# A helical minibinder against a Caballeronia FadR/GntR regulator

The target is a FadR/GntR family transcriptional regulator from an unclassified Caballeronia, possibly a single domain of it: MQLRYIIEPSAAALAARTSGPRAATQFRDMQARFKDALLRNDLIDAASCDLTFHQAIATYSGNDILAEISHSFEDRIGKSQRFPLANTPRLIEAFEEHEHIVAAIVGGNASAALSAMQHHLRSAAERAGVAFTIP

The starting binder has 66 residues: MEYSDEQLAAVIQKVNSNPKYQKLQQEVWPRYREAILGDGSPEYKEKVLREMLNVLAELIERIERQ

The site combines the target's N-terminal region, from Met1 to Arg17, with a mostly helical stretch from Asn63 to Ile77. Hydrophobic target residues such as Leu3, Ile7, Ile65, Ile69 and Phe73 lie among polar ones, including Asn63, Glu68, Ser72 and Arg76. All three binder helices reach this surface.

Nothing here has been assayed: all structures, contacts and effects on binding are a model's predictions. Each mutant is built on the current lead, initially the starting binder, and compared with it. Mutations always refer to the binder.

## Helix 1 and the target's N-terminal helix

The mutation p.Ser17Gln lengthens a side chain that only grazes target Arg17. Modeling suggests that the binder retains about the same affinity. Glutamine makes equally marginal contact, so its extra reach seems to add little, and the serine stays.

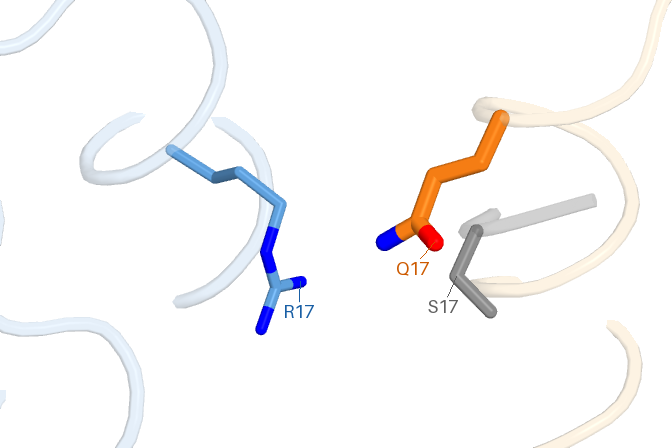
The p.Ser17Gln site beside target Arg17, with the old side chain gray, the new one orange and the target blue. In every panel, a dashed line is a polar contact in that particular model; a bond that most other predictions lack is treated as absent in the text.

In p.Asn16Ser, the outgoing asparagine rests against target Leu14 and hydrogen-bonds to target Asn63. Predicted affinity after the change is greatly improved. Serine keeps both interactions and also nestles against target Asn63. Elsewhere, binder Gln13 gains a hydrogen bond to target Arg17, and binder Arg50 gains one to the backbone of target Met1. A smaller polar residue may let the binder settle closer. This mutant becomes the current lead.

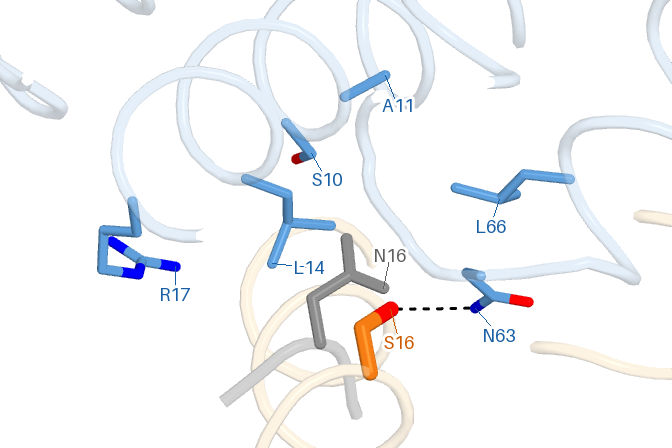
The p.Asn16Ser site among target Ser10, Ala11, Leu14, Arg17, Asn63 and Leu66.

The mutation p.Ile12Leu moves the branch point of a side chain lying against target Ile7 and Ser10. The predicted outcome for target engagement is a loss. Leucine touches target Ser10 but not Ile7, and binder Lys45 and Glu46 lose hydrogen bonds. Branching next to the backbone may help seat helix 1. Isoleucine is kept.

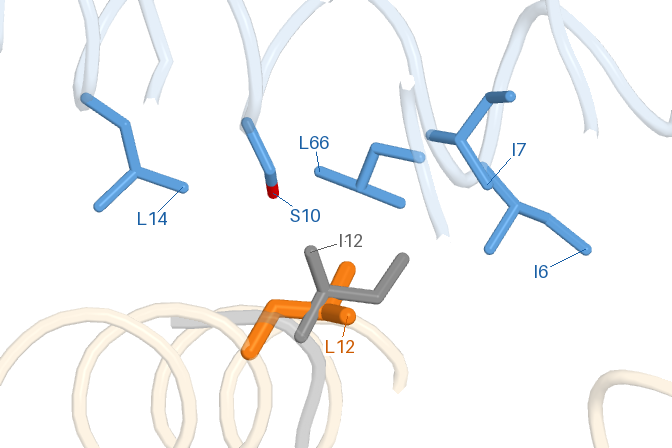
The p.Ile12Leu site with target Ile6, Ile7, Ser10, Leu14 and Leu66.

## The contact faces of helices 2 and 3

On helix 2, p.Leu37Phe replaces a leucine that leans on target Glu68. Modeled binding under this mutation is impaired. The ring reaches target Ser72 as well as Glu68, while binder Lys45 loses its hydrogen bond to that serine. The contacts leave the cause uncertain, though a bulky ring may suit this polar patch poorly. Leucine stays.

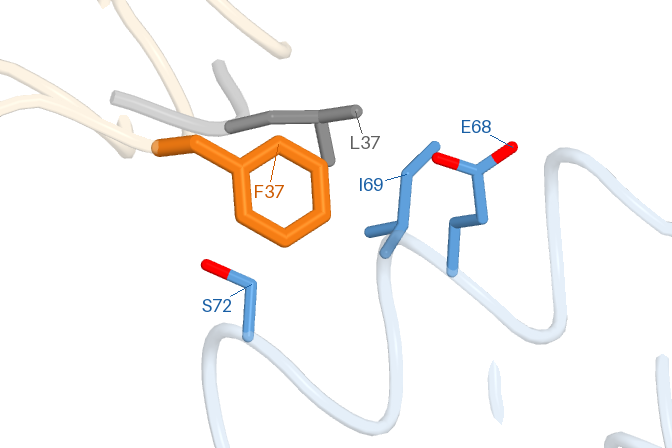
The p.Leu37Phe site beside target Glu68, Ile69 and Ser72.

The mutant p.Glu46Asn/p.Arg50Tyr alters helix 3. Binder Glu46 touches target Gln2 and Leu3 and hydrogen-bonds to the latter's backbone, while binder Arg50 touches target Leu3 and bonds to the backbone of target Met1. Modeling suggests that the binder loses much of its affinity. Asparagine contacts only target Leu3, and tyrosine shifts to target Ile6. Losing the backbone bonds is a plausible cause, but neither mutation is isolated. Both are dropped.

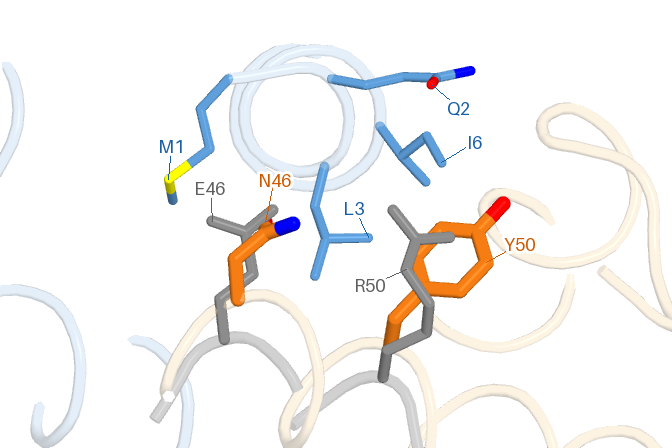
The p.Glu46Asn/p.Arg50Tyr sites with target Met1, Gln2, Leu3 and Ile6.

In p.Ile36Tyr, the original residue makes a backbone hydrogen bond to target Ser72. Computed affinity afterward is essentially unchanged. Tyrosine lies against target Ile69 and Ser72 and bonds to the former's backbone, but binder Lys45 loses its hold on target Ser72 and Phe73. The gains and losses may cancel, and the current lead stands.

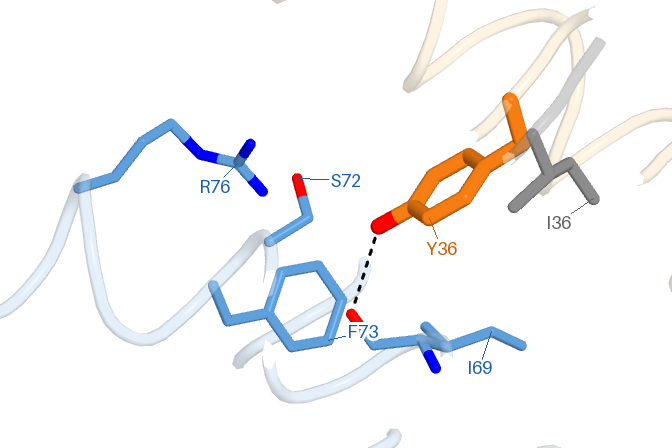
The p.Ile36Tyr site with target Ile69, Ser72, Phe73 and Arg76.

The mutant p.Pro42Phe/p.Lys45Arg replaces a proline touching target Arg76 and a lysine that bonds to target Ser72 and lies along Phe73. The expected result for engagement is an improvement. Binder Phe42 meets target Phe73, while arginine keeps the lysine's contacts despite the nearby positive charge of target Arg76. Aromatic packing could explain the gain, although either mutation may contribute. Both enter the current lead.

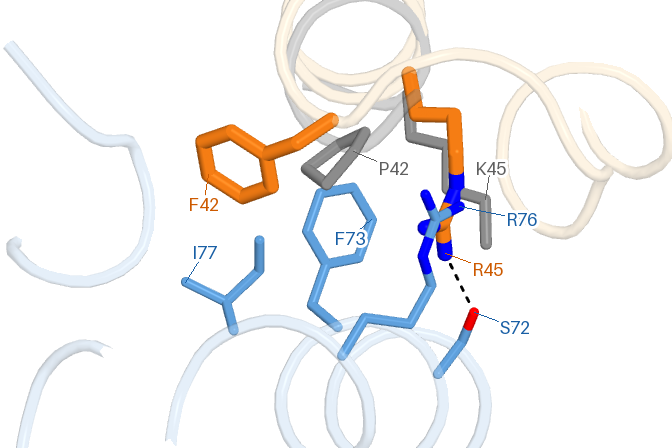
The p.Pro42Phe/p.Lys45Arg sites with target Ser72, Phe73, Arg76 and Ile77.

In p.Trp29Met/p.Arg50Met, the outgoing tryptophan covers target Ile65 and Ile69, and the arginine engages target Met1 and Leu3. Binding is predicted to be severely impaired. Binder Met29 reaches only target Ile65, and binder Met50 touches target Leu3 and Ile6 without the backbone bond. Reduced hydrophobic coverage and the missing hydrogen-bond donor may both matter. Neither mutation is kept.

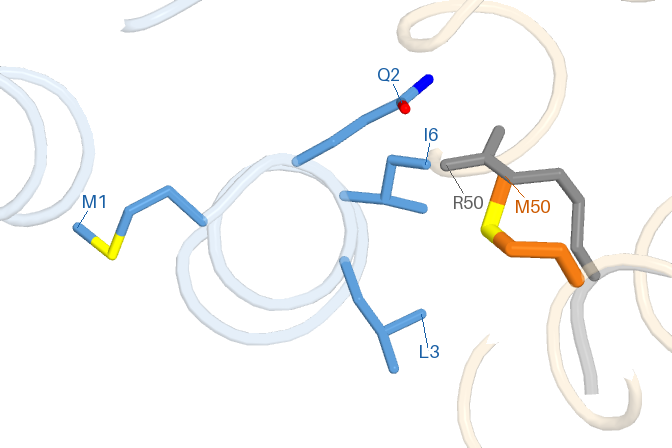
The p.Arg50Met site beside target Met1, Gln2, Leu3 and Ile6.

The mutant p.Gln25Asn/p.Arg50Glu shortens a glutamine that bonds to target Asn63 and touches Ile65, and reverses the binder's charge beside target Met1 and Leu3. Modeling suggests a large loss of affinity. Asparagine keeps only the target Ile65 contact, and glutamate scarcely reaches target Leu3. Each position gives up its hydrogen bond, which probably contributes, and the pair is discarded.

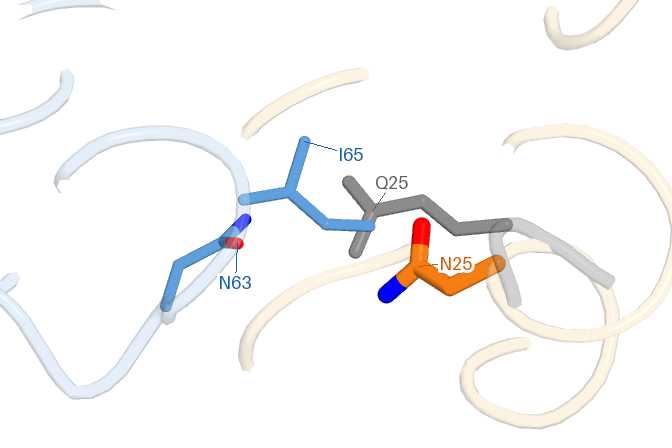
The p.Gln25Asn site with target Asn63 and Ile65.

## Helix 1 and the middle of helix 2

In p.Asp5Ile/p.Ser16Tyr, the original aspartate touches target Met1 and Ile6, while the serine sits against target Leu14 and bonds to Asn63. Predicted affinity after these mutations is sharply reduced. Isoleucine contacts target Gln2, Tyr5 and Ile6. Tyrosine spreads over target Leu14, Asn63 and Leu66 without the hydrogen bond, and binder Gln13 loses its bond to target Arg17. This fits a preference for a small polar residue at binder position 16, though p.Asp5Ile may share responsibility. Neither is retained.

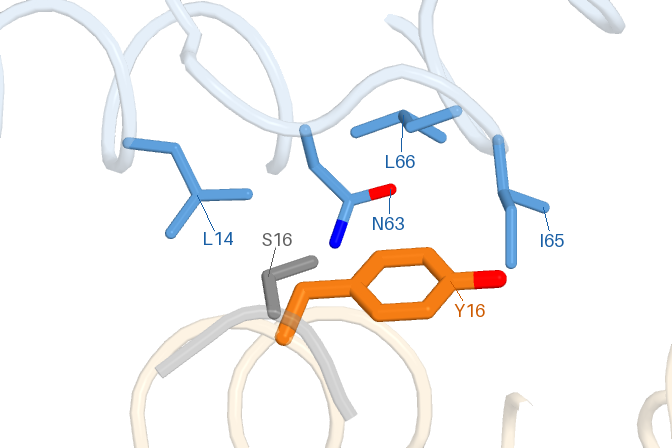
The p.Ser16Tyr site among target Leu14, Asn63, Ile65 and Leu66.

The mutant p.Asp5Glu/p.Ile12Val lengthens the acid beside target Met1 and Ile6 and trims an isoleucine now touching target Ile7, Ser10 and Leu66. The computed outcome for engagement is no appreciable change. Glutamate keeps the aspartate's partners, and valine loses only target Ile7. Leucine also lacks that contact, so the β-branched shape shared by valine and isoleucine may matter more than reaching it. The current lead stands.

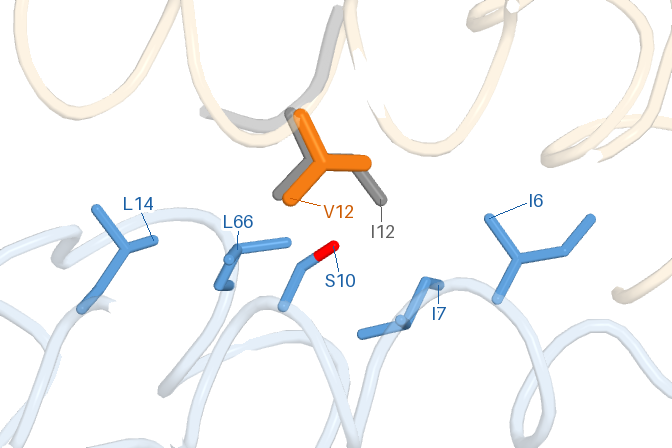
The p.Ile12Val site with target Ile6, Ile7, Ser10, Leu14 and Leu66.

The mutant p.Ala10Glu/p.Trp29Tyr changes an alanine with no lasting target contact and the tryptophan over target Ile65 and Ile69. Modeled binding under the pair is improved. Tyrosine still covers both isoleucines and adds a hydrogen bond to target Glu68, while glutamate finds no regular partner. The new bond is the likeliest explanation, but an indirect effect of binder Glu10 cannot be excluded. Both join the current lead.

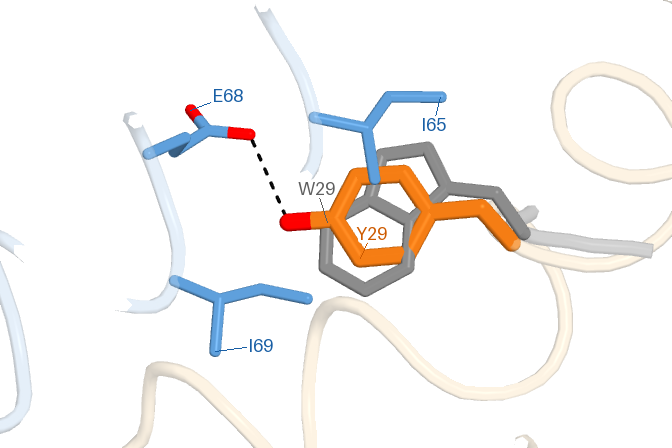
The p.Trp29Tyr site beside target Ile65, Glu68 and Ile69.

## Around target Leu14, Asn63 and the N-terminus

In p.Ala9Gly/p.Gln13Phe, the alanine brushes target Ile6 and Ser10, and the glutamine now bonds to the backbone of target Ser10 and touches Leu14. Modeling suggests that the binder loses affinity. Glycine makes a backbone hydrogen bond to target Ser10, and phenylalanine lies across target Ala13, Leu14 and Arg17. Farther away, binder Gly40 and Glu46 lose hydrogen bonds and binder Leu49 leaves target Phe73. Glycine's flexibility may unsettle helix 1 and shift the binder. Both mutations are dropped.

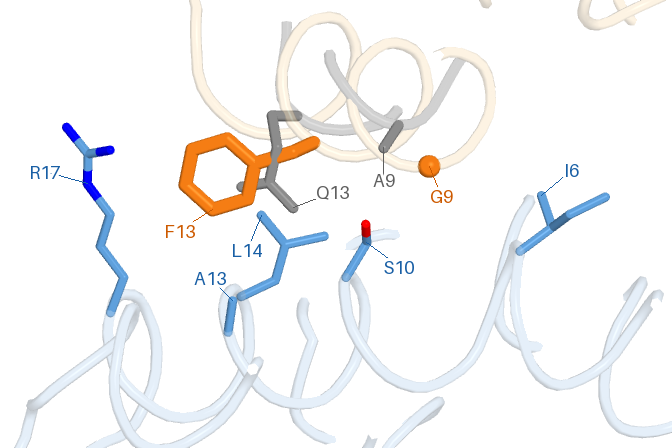
The p.Ala9Gly/p.Gln13Phe sites with target Ile6, Ser10, Ala13, Leu14 and Arg17.

The mutant p.Gln25Met/p.Arg50Ile puts hydrophobic side chains in place of those bonding to target Asn63 and the target Met1 backbone. Expected affinity afterward is reduced. Methionine stays against target Ile65, but isoleucine only skims target Leu3 and Ile6. Nonpolar contact apparently fails to make up for the lost hydrogen bonds, and neither change is kept.

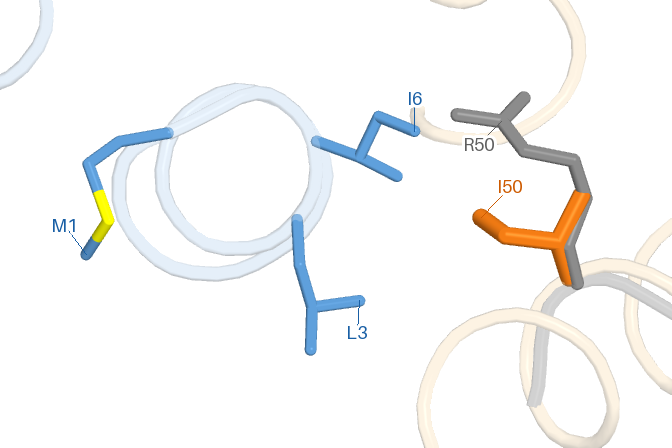
The p.Arg50Ile site beside target Met1, Leu3 and Ile6.

On its own, p.Gln13Phe replaces the glutamine that engages target Ser10 and Leu14. The predicted outcome for engagement is little or no change. The ring contacts target Ser10, Ala13, Leu14 and Leu114, perhaps offsetting the lost hydrogen bond. This implicates p.Ala9Gly in the earlier pair's loss, at least alongside phenylalanine. Glutamine stays.

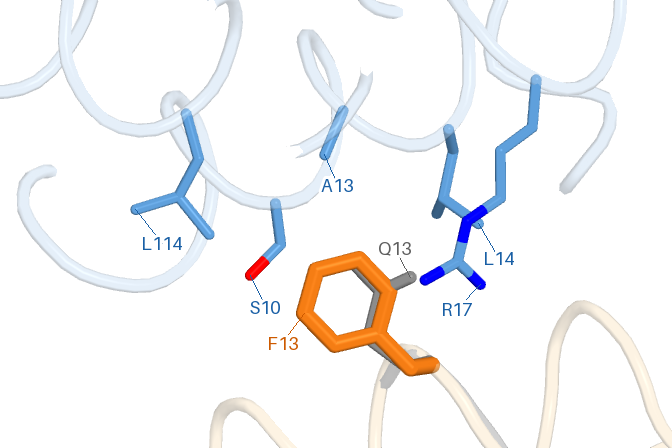
The p.Gln13Phe site among target Ser10, Ala13, Leu14, Arg17 and Leu114.

The mutation p.Ser17Gln returns in the current lead, where the serine has no persistent target contact. Modeled binding is preserved. Glutamine now reaches target Leu14, but this seemingly peripheral contact brings no clear benefit, and the mutation is not adopted.

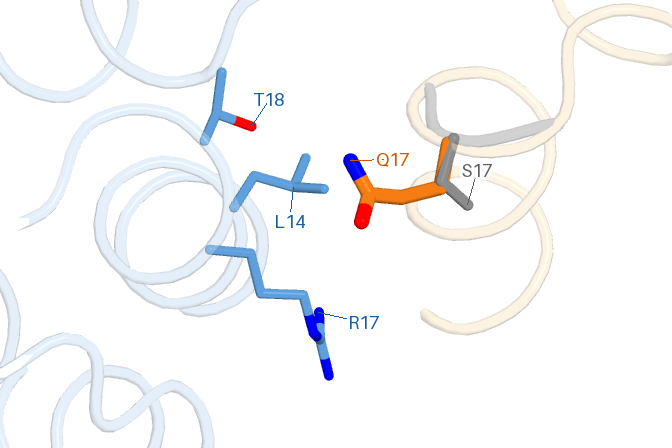
The p.Ser17Gln site with target Leu14, Arg17 and Thr18.

## The interface as a whole

The best design carries p.Ala10Glu/p.Asn16Ser/p.Trp29Tyr/p.Pro42Phe/p.Lys45Arg. It is predicted to bind far better than the starting binder, and its interface is modeled with confidence.

Its sequence is: MEYSDEQLAEVIQKVSSNPKYQKLQQEVYPRYREAILGDGSFEYREKVLREMLNVLAELIERIERQ

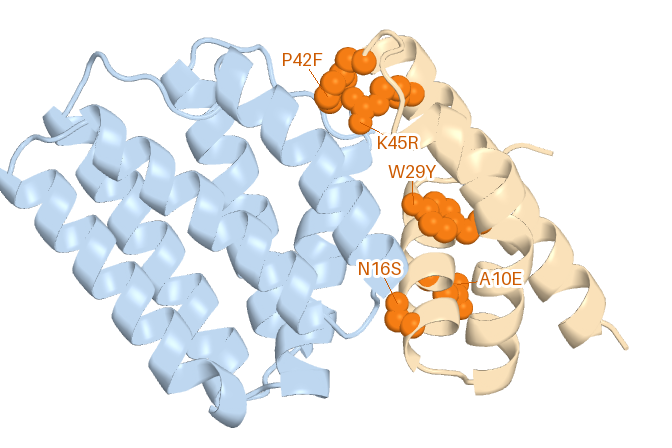
The whole final complex, with the target pale blue, the binder pale orange and side chains that differ from the start as orange spheres.

The predictions favor hydrophobic coverage combined with well-placed hydrogen bonds. On helix 1, the clearest preference is a small polar residue at binder position 16, where serine bonds to target Asn63. Binder position 12 appears to suit a β-branched hydrophobe, while positions 13 and 17 tolerate the alternatives tried.

On helix 2, the favored arrangement has binder Gln25 reaching target Asn63, binder Tyr29 covering target Ile65 and Ile69 while bonding to Glu68, and binder Arg33 forming a salt bridge with that same glutamate. On helix 3, binder Phe42, Arg45 and Leu49 gather around target Phe73, while binder Glu46 and Arg50 hold the target's N-terminal backbone. The support for binder positions 25, 29, 42, 45, 46 and 50 comes from paired mutations, and that for 33 and 49 from contacts alone.

The predictions argue against leucine at binder position 12 and phenylalanine at 37, and probably against glycine at 9 and a bulky ring at 16. Every mutant lacking binder Arg50 is predicted to bind less well, though each carries a second change. Designs that keep long polar side chains bonded to the target's N-terminus and Asn63 are favored over those that shorten them or make them nonpolar.